Mutational review of a minibinder against a Deinococcus IrrE N-terminal-like domain-containing protein

The starting design was a 77-residue minibinder with three helices, modelled with its first two helices lying across an IrrE N-terminal-like domain-containing protein from Deinococcus. Nothing here rests on binding measurements, and every structure and outcome is a prediction.

Target sequence: MRLSVVPLVLCSFLASCAPRVLGAPGWEIDALSTKASVKLVNAAEFGFCKDSLVGCSVPMGQGCVIMLDKTYFLNGTDRQKVLLLAHEFGHCLDGSKLLYSHNRFGDAGKIYGQYYAPASEGFAEAYARAYLEKCGTNLAPLGWGKGEKCELPDPKQVTAQNLLK

Starting design: MEKKLSKESLAQMLDVAEVFVKMGEEAEKKDGKKAGNKSLMKALNWMKRVSKKYADAGDPQAKKAYEAVDELINLIQ

Predicted starting complex, target first:
Amino acid sequence: MRLSVVPLVLCSFLASCAPRVLGAPGWEIDALSTKASVKLVNAAEFGFCKDSLVGCSVPMGQGCVIMLDKTYFLNGTDRQKVLLLAHEFGHCLDGSKLLYSHNRFGDAGKIYGQYYAPASEGFAEAYARAYLEKCGTNLAPLGWGKGEKCELPDPKQVTAQNLLK
Amino acid sequence: MEKKLSKESLAQMLDVAEVFVKMGEEAEKKDGKKAGNKSLMKALNWMKRVSKKYADAGDPQAKKAYEAVDELINLIQ
């Protein structure tokens, strides 16, 4: 009861259950025993992605919420779309499959440069590059568009070598 | 300079909060009330942070949202 009441109370206080046309378009990823809800938002105005203007994710066990900047994602090149979405799904897998071990990326930033610190970001970026290498710009495995099947990279097999592509 | 939380952002906030609520309902069924509240608290703390940003900038609708979210947090704890 308490959980189901929260949206109704917020609509009352926020003065709108805004029409669906104003909402966040999205889809779901159901892969590698992980369910992620992807939402396209105005990331700068929205404020959820504190350290990023283009995307973030919130892993919660085998669930995950991915928020992507709508303009950046929709207007991005196919490569930009893949690297962003697969990076954020990498965070979901870090939580669901690696239990935040980051596949041992603890020193990746110190070894491979400041771009790859902190360890969680180094893993997510490495996952995105492994995805790009294995699946190219085919985002169908992550629920966007249509394309041929491609087996997702196993997050346990992703290493810092993927950052050196 | 005036900052306001747009109607688009408010709608997006509600859409995202609904996902967290659904995740919390699933977690409560599987792992009990404490697990469900964890997901809900993530959504509420996020909404509080966004609302406070715009409330501090003088947006009266964001101030109302902040107060409502803060009250819900206190009721759940």
């Amino acid at each position: 009861m308490r959980l189901s009441v929260v949206p109704l109370v917020l609509c009352s206080f926020l003065a709108s259950c805004a029409p669906r046309v104003l909402g966040a378009p999205g889809w779901e990823i159901d892969a590698l025993s992980t369910k992620a809800s992807v939402k396209l938002v105005n990331a700068a105005e929205f404020g959820f992605c504190k350290d990023s203007l283009v995307g973030c994710s919130v892993p919660m066990g085998q669930g995950c919420v991915i928020m992507l900047d709508k303009t950046y994602f929709l207007n991005g090149t196919d490569r930009q779309k893949v690297l962003l979405l697969a990076h954020e799904f990498g965070h979901c897998l870090d939580g669901s499959k690696l239990l935040y071990s980051h596949n041992r990326f603890g020193d990746a930033g110190k070894i491979y440069g400041q771009y790859y610190a902190p360890a969680s970001e180094g893993f997510a970026e490495a996952y995105a590059r492994a995805y790009l290498e294995k699946c190219g710009t085919n985002l169908a495995p992550l629920g966007w568009g249509k394309g041929e099947k491609c087996e997702l990279p196993d997050p346990k097999q992703v290493t810092a070598q993927n950052l050196l592509k | 300079m005036e900052k306001k939380l747009s109607k688009e952002s408010l709608a997006q906030m509600l859409d995202v909060a609904e996902v967290f609520v659904k995740m919390g309902e699933e977690a409560e069924k599987k792992d009990g009330k404490k697990a469900g509240n964890k997901s809900l608290m993530k959504a509420l703390n996020w909404m509080k942070r966004v609302s406070k940003k715009y409330a501090d900038a003088g947006d009266p609708q964001a101030k109302k949202a902040y107060e409502a979210v803060d009250e819900l947090i206190n009721l759940i704890q």

The binder's Ser6 and Ser9 hydrogen-bonded to the target's Glu45. Further along, the binder's Gln12, Met13, Val16 and Trp46 gathered around target Phe46, while its Phe20 and Met23 covered a strand surface formed by target Val58, Met60 and Val65. Residues from all three helices also met the target's hydrophobic N-terminal segment. Each trial mutated the template, meaning the best design so far, and was compared with it.

Trial 1 made S6H in the loop before helix 1, where serine hydrogen-bonded to target Glu45 through both backbone and side chain. Predicted binding was unchanged. Histidine kept a side-chain hydrogen bond and leaned against Glu45, perhaps offsetting the lost backbone bond. The starting design remained the template.

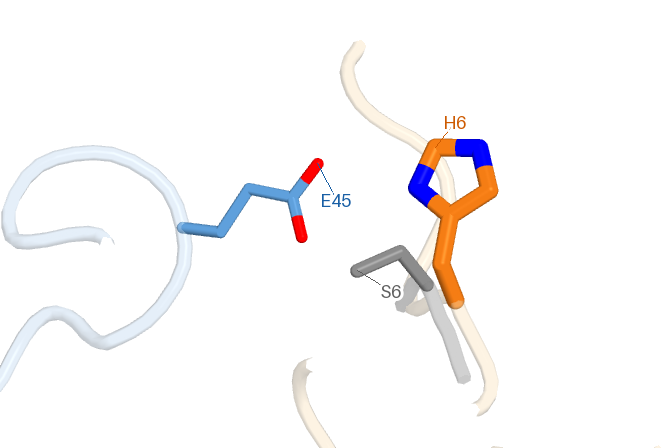
S6H beside target Glu45, with the old side chain in gray, the new one in orange and target residues in blue. Throughout, dashed lines are the polar contacts of just the one model drawn; the text follows the consensus of the predictions, so the two can differ.

Trial 2 combined Q12E and V19D in helix 1. Gln12 had contacted the target's Ala24, Val41 and Phe46 and hydrogen-bonded to its Asn42 backbone, while Val19 rested on target Ser37. The modelled interaction stayed about the same. Glu12 kept those contacts and added a salt bridge to target Lys70, and Asp19 bonded to target Ser37 and Lys39. The cost of taking two charges out of water may have cancelled the gain, and neither was retained.

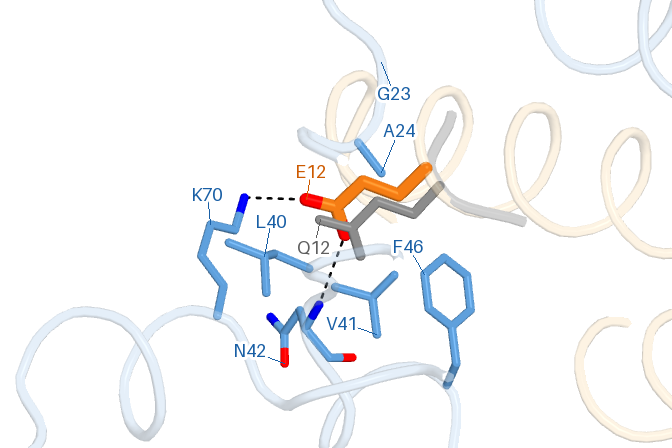
Q12E among target Ala24, Val41, Asn42, Phe46 and Lys70.

In trial 3, K64W replaced a helix 3 lysine that had no lasting contact with the target. The variant performed like the template in silico and was set aside. Tryptophan only grazed target Phe13, probably burying too little of its ring to matter.

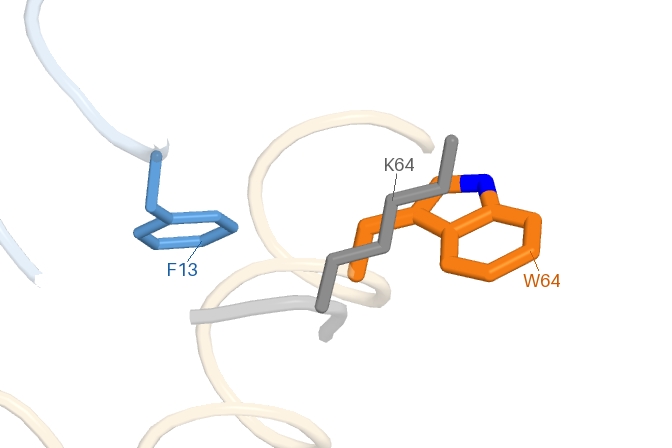
K64W near target Phe13.

Trial 4 introduced L72D where helix 3 lay against the target's Val9 and Leu10. Predicted binding held level, and the template stood. Aspartate merely brushed target Val5 and Val9. That a charge could replace this leucine suggests its hydrophobic contact contributed little.

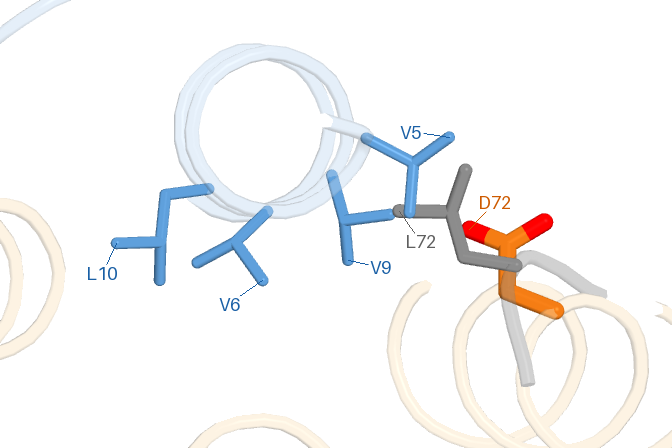
L72D with target Val5, Val6, Val9 and Leu10.

Trial 5 paired S9A, at a serine bonded to target Glu45, with Q12R, at the glutamine nestled by target Val41, Asn42 and Phe46. This variant was expected to be a much weaker binder and was dropped. It could not be placed reliably on the target. Alanine lacks the hydroxyl, and arginine may have been too long or repelled by target Lys70, but the two effects could not be separated.

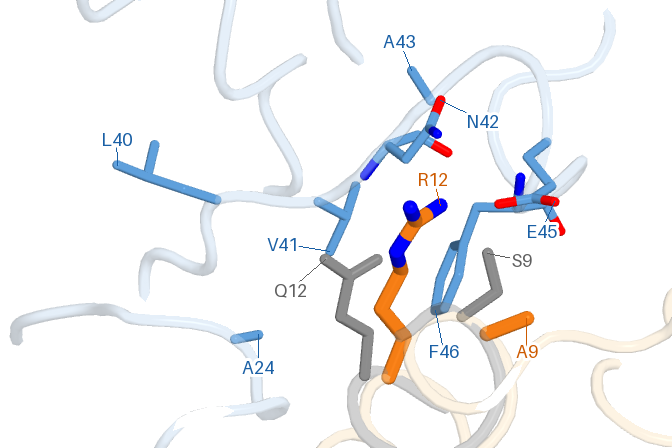
Q12R and S9A laid onto the earlier design's pose, near target Val41, Asn42, Glu45 and Phe46.

L5F and F20Y followed in trial 6. Leu5 had only skimmed target Glu45, whereas Phe20 sat against target Val58 and Val65. The modelled interaction became far weaker, so both were discarded. No trustworthy pose emerged. Burying a tyrosine hydroxyl among nonpolar side chains could have been costly, although the bulkier ring at position 5 may also have been responsible.

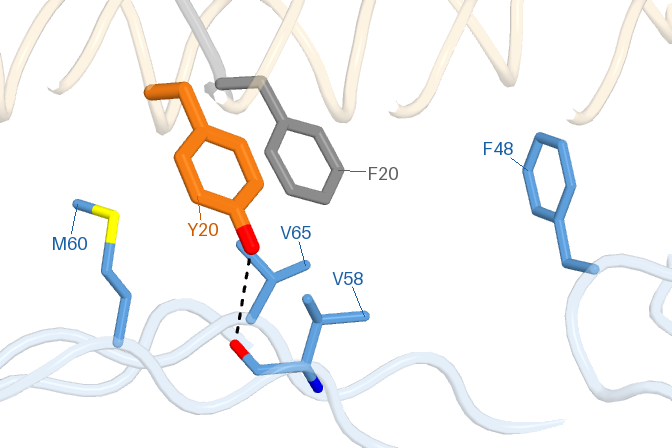
F20Y with target Phe48, Val58, Met60 and Val65.

Trial 7 tested E8D and N37L. Glu8 had lightly touched the target's Leu22 and Lys70, and Asn37, in the loop after helix 1, had a similarly faint contact with target Arg2. Predicted binding was about the same, leaving the template in place. The shorter Asp8 lost touch with the target and Leu37 just reached target Leu3, consistent with both positions being peripheral in this pose.

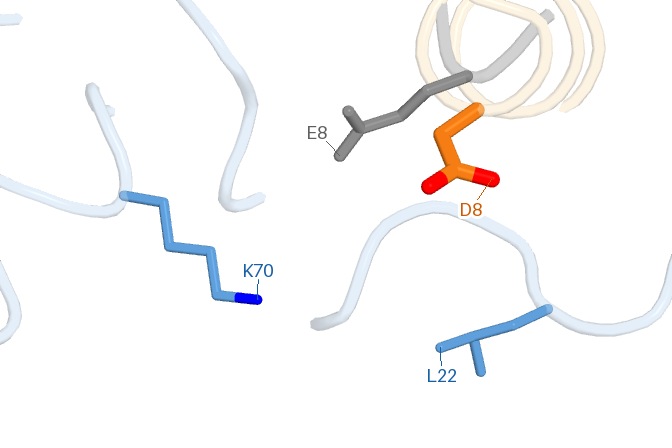
E8D near target Leu22 and Lys70.

Trial 8 changed the same glutamate with E8L and added A68V, at a helix 3 alanine lying against target Phe13. The pair underperformed badly in silico and was not kept. With no dependable pose, the cause remained uncertain. Leucine removed a charge near target Lys70, while branched valine suits helices less well than alanine and may have crowded its neighbours.

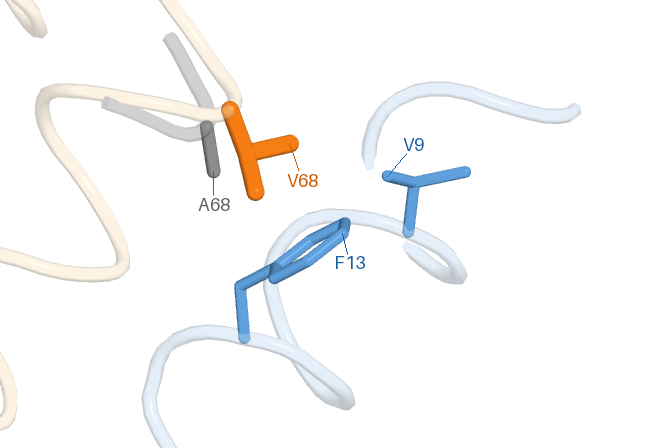
A68V laid onto the earlier design's pose, beside target Val9 and Phe13.

In trial 9, L10I and G24K altered helix 1 residues that had marginal contacts with target Leu14 and Leu3, respectively. There was no clear change in predicted binding, and neither was adopted. Ile10 settled more closely against target Leu14, while Lys24 found no consistent partner. Such small adjustments along the N-terminal segment apparently counted for little.

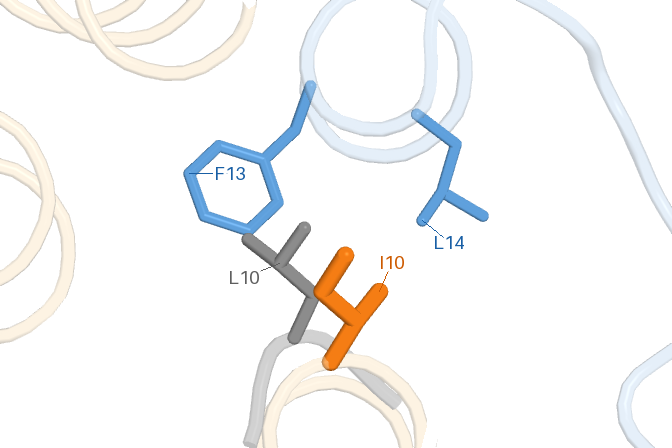
L10I beside target Phe13 and Leu14.

Trial 10 made V21L and V69I. Val21 had rested on the target's Leu3 and Pro7, and Val69 had just reached its Leu10. The modelled interaction was neither stronger nor weaker, and the template stayed. Leu21 lay against target Val6 and Pro7, and Ile69 made fuller contact with target Leu10. Extra hydrophobic bulk facing this segment seemed to offer no benefit.

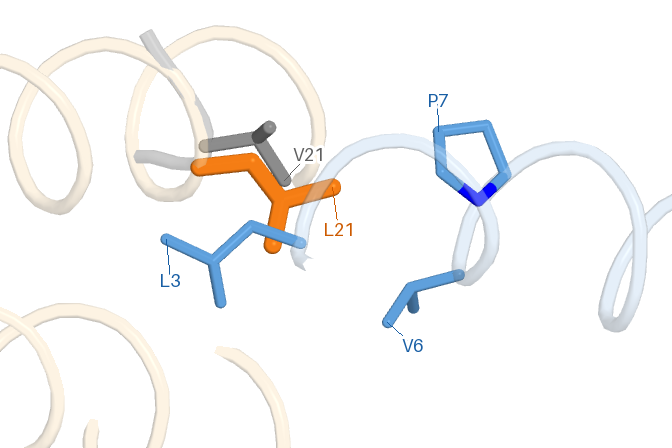
V21L with target Leu3, Val6 and Pro7.

Trial 11 introduced K42R in helix 2, where lysine lay across target Val58 and Met60. Predicted binding was unchanged, so lysine stayed. Arginine touched the same residues, presumably because either side chain offers a nonpolar stem to this surface.

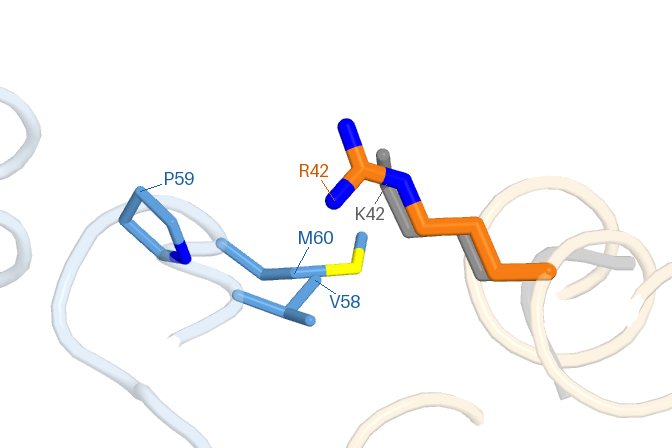
K42R over target Val58, Pro59 and Met60.

Trial 12 brought D31Y to the end of helix 1 and A35F to the following loop, where neither original residue had a persistent target contact. The variant was expected to be a stronger binder and became the template. Phe35 lay against target Met60, and Tyr31 grazed target Gly61 and Gln62. An aromatic ring fits well against methionine, so the pair may have extended the buried surface, though neither was tested alone.

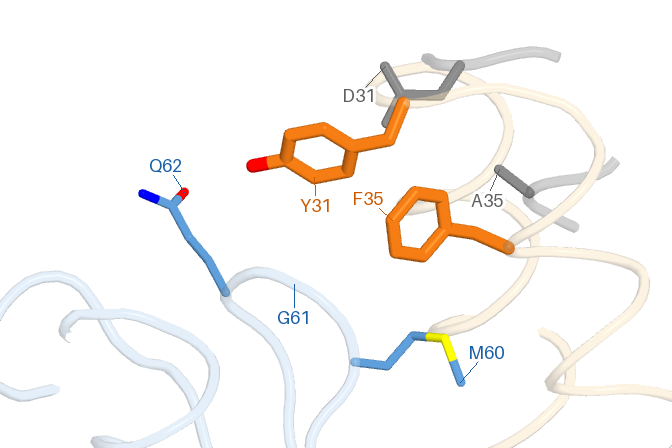
D31Y and A35F near target Met60, Gly61 and Gln62.

Trial 13 applied L5R and N37Q to this template, in which Leu5 rested against target Glu45 and Asn37 hydrogen-bonded to target Arg2. Predicted binding was reduced, and both were dropped. Arg5 formed a salt bridge with Glu45, but Gln37 had no regular partner. An exposed ion pair may have been poor compensation for the contacts given up, although the loss could not be assigned to either mutation.

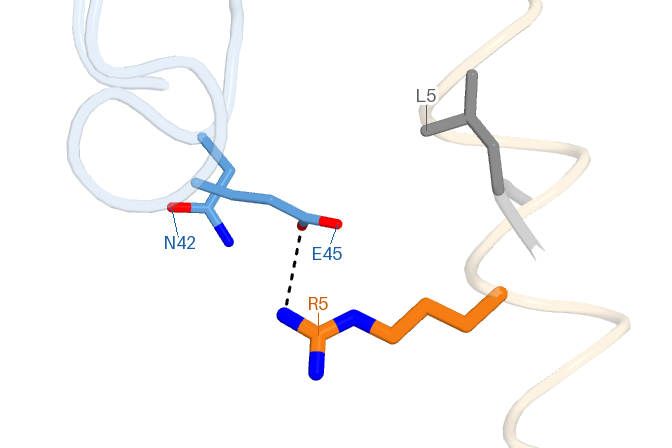
L5R near target Asn42 and Glu45, with the old binder laid onto the new pose.

In trial 14, S9K replaced the helix 1 serine hydrogen-bonded to target Glu45. The modelled interaction got weaker, and serine was retained. Lysine formed a salt bridge with Glu45 and pressed against target Phe46, while the binder's Val16 lost its contact with that ring. The site probably prefers a small hydrogen-bonding residue, which would also fit the outcome of the pair containing S9A.

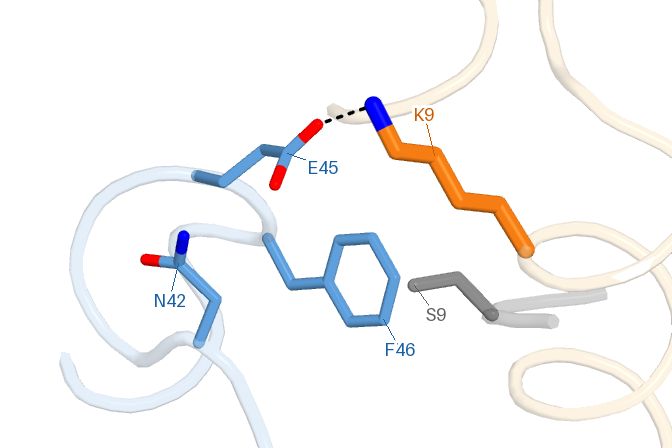
S9K with target Asn42, Glu45 and Phe46.

Trial 15 reversed a helix 1 charge with E25K, at a glutamate that lay against target Leu3. The variant outperformed the template by a wide margin in silico and replaced it. Lys25 itself made no sustained contact, but the pose shifted. The binder's Ser6 regained its backbone bond to target Glu45, its Gln12 returned to target Val41, and its Glu8 formed a salt bridge with target Lys70. Its Val21 meanwhile left target Pro7. The benefit was probably indirect, perhaps from loosening an association with the N-terminal segment and letting the binder settle differently.

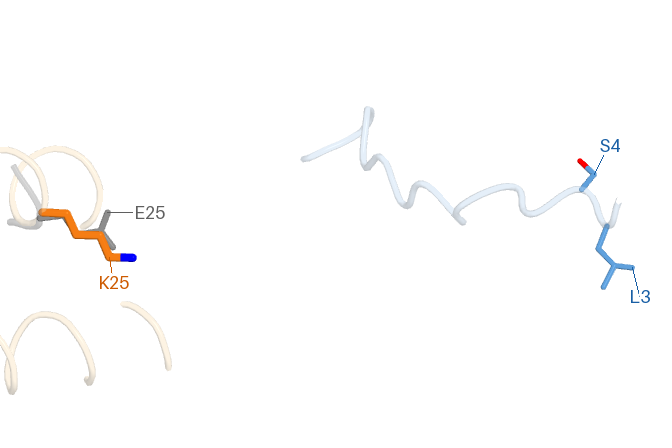
E25K near target Leu3 and Ser4.

Trial 16 combined E18W and A27K in helix 1. Glu18 had no stable target contact, and Ala27 lightly touched target Met60. Predicted binding was much weaker, and the pair was rejected. Neither new side chain engaged the target, yet the pose moved, and the binder lost contacts from Leu5 and Ser6 to target Glu45 and from Phe20 to target Met67. Lysine may have needed too much room near Met60, but the contacts did not show which mutation caused the shift.

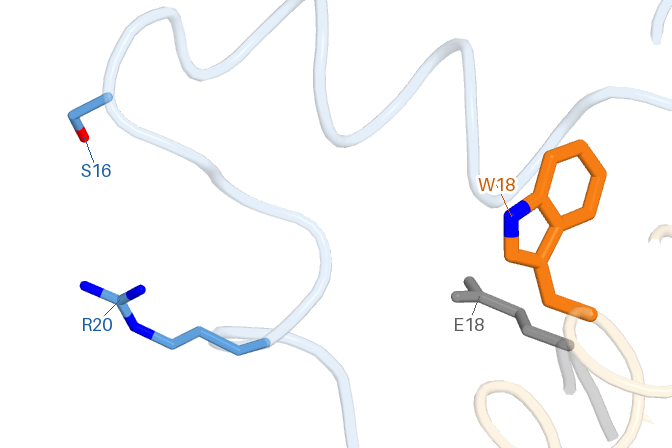
E18W near target Ser16 and Arg20.

Trial 17 made A11V at a helix 1 alanine resting on target Leu22. Predicted binding was essentially unchanged, and alanine stayed. Valine only brushed target Leu22 and Gly23, and the salt bridge from binder Glu8 to target Lys70 disappeared, suggesting that this bridge was not decisive.

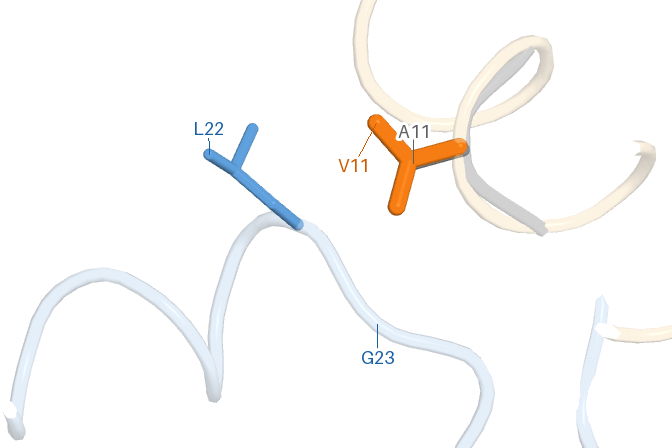
A11V beside target Leu22 and Gly23.

The best design overall came from trial 15 and carried E25K, D31Y and A35F. It was expected to be a far stronger binder than the starting design, and its interface was modelled with confidence.

Final design: MEKKLSKESLAQMLDVAEVFVKMGKEAEKKYGKKFGNKSLMKALNWMKRVSKKYADAGDPQAKKAYEAVDELINLIQ

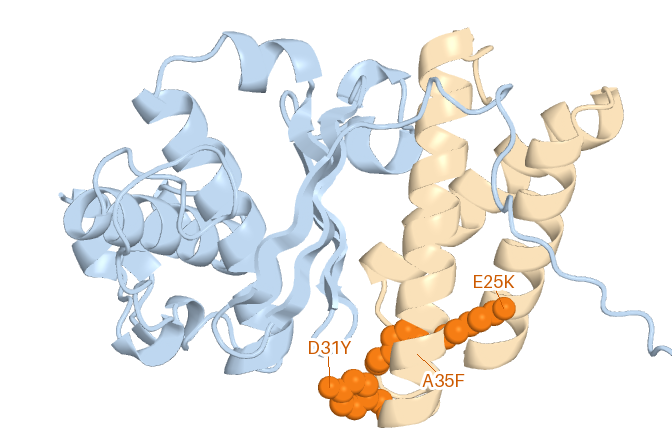
The whole final complex, with the target in pale blue, the binder in pale orange and side chains that differ from the start as orange spheres.

Taken together, the predictions favored a hydrophobic centre with polar anchors at both ends. In the final model, the binder's Phe20 sat among target Phe48, Val58, Met60, Val65 and Met67. Binder Val16 and Trp46 covered target Phe46, and binder Met23, Phe35 and Leu40 surrounded target Met60. At one end, the binder's Ser6 and Ser9 held target Glu45, and its Gln12 bonded to the target's Asn42 backbone. At the other, binder Lys30 bonded to target Gln62, and binder Asn37 to target Pro59 and Tyr100. Binder Lys42 paired with target Asp51. Many of these roles were inferred from the model without being tested by mutation.

On the binder, the predictions favored serine at 9, glutamine or glutamate at 12, a nonpolar ring at 20, the aromatic pair at 31 and 35, and lysine over glutamate at 25. They argued against lysine at 9 and, less certainly because these came in pairs, against replacing Leu5 or introducing Leu8, Arg12, Trp18, Tyr20, Lys27, Gln37 or Val68. Designing salt bridges directly into the interface brought no predicted gain. Nor did adding hydrophobic bulk toward the target's N-terminal segment, which was absent from the final interface.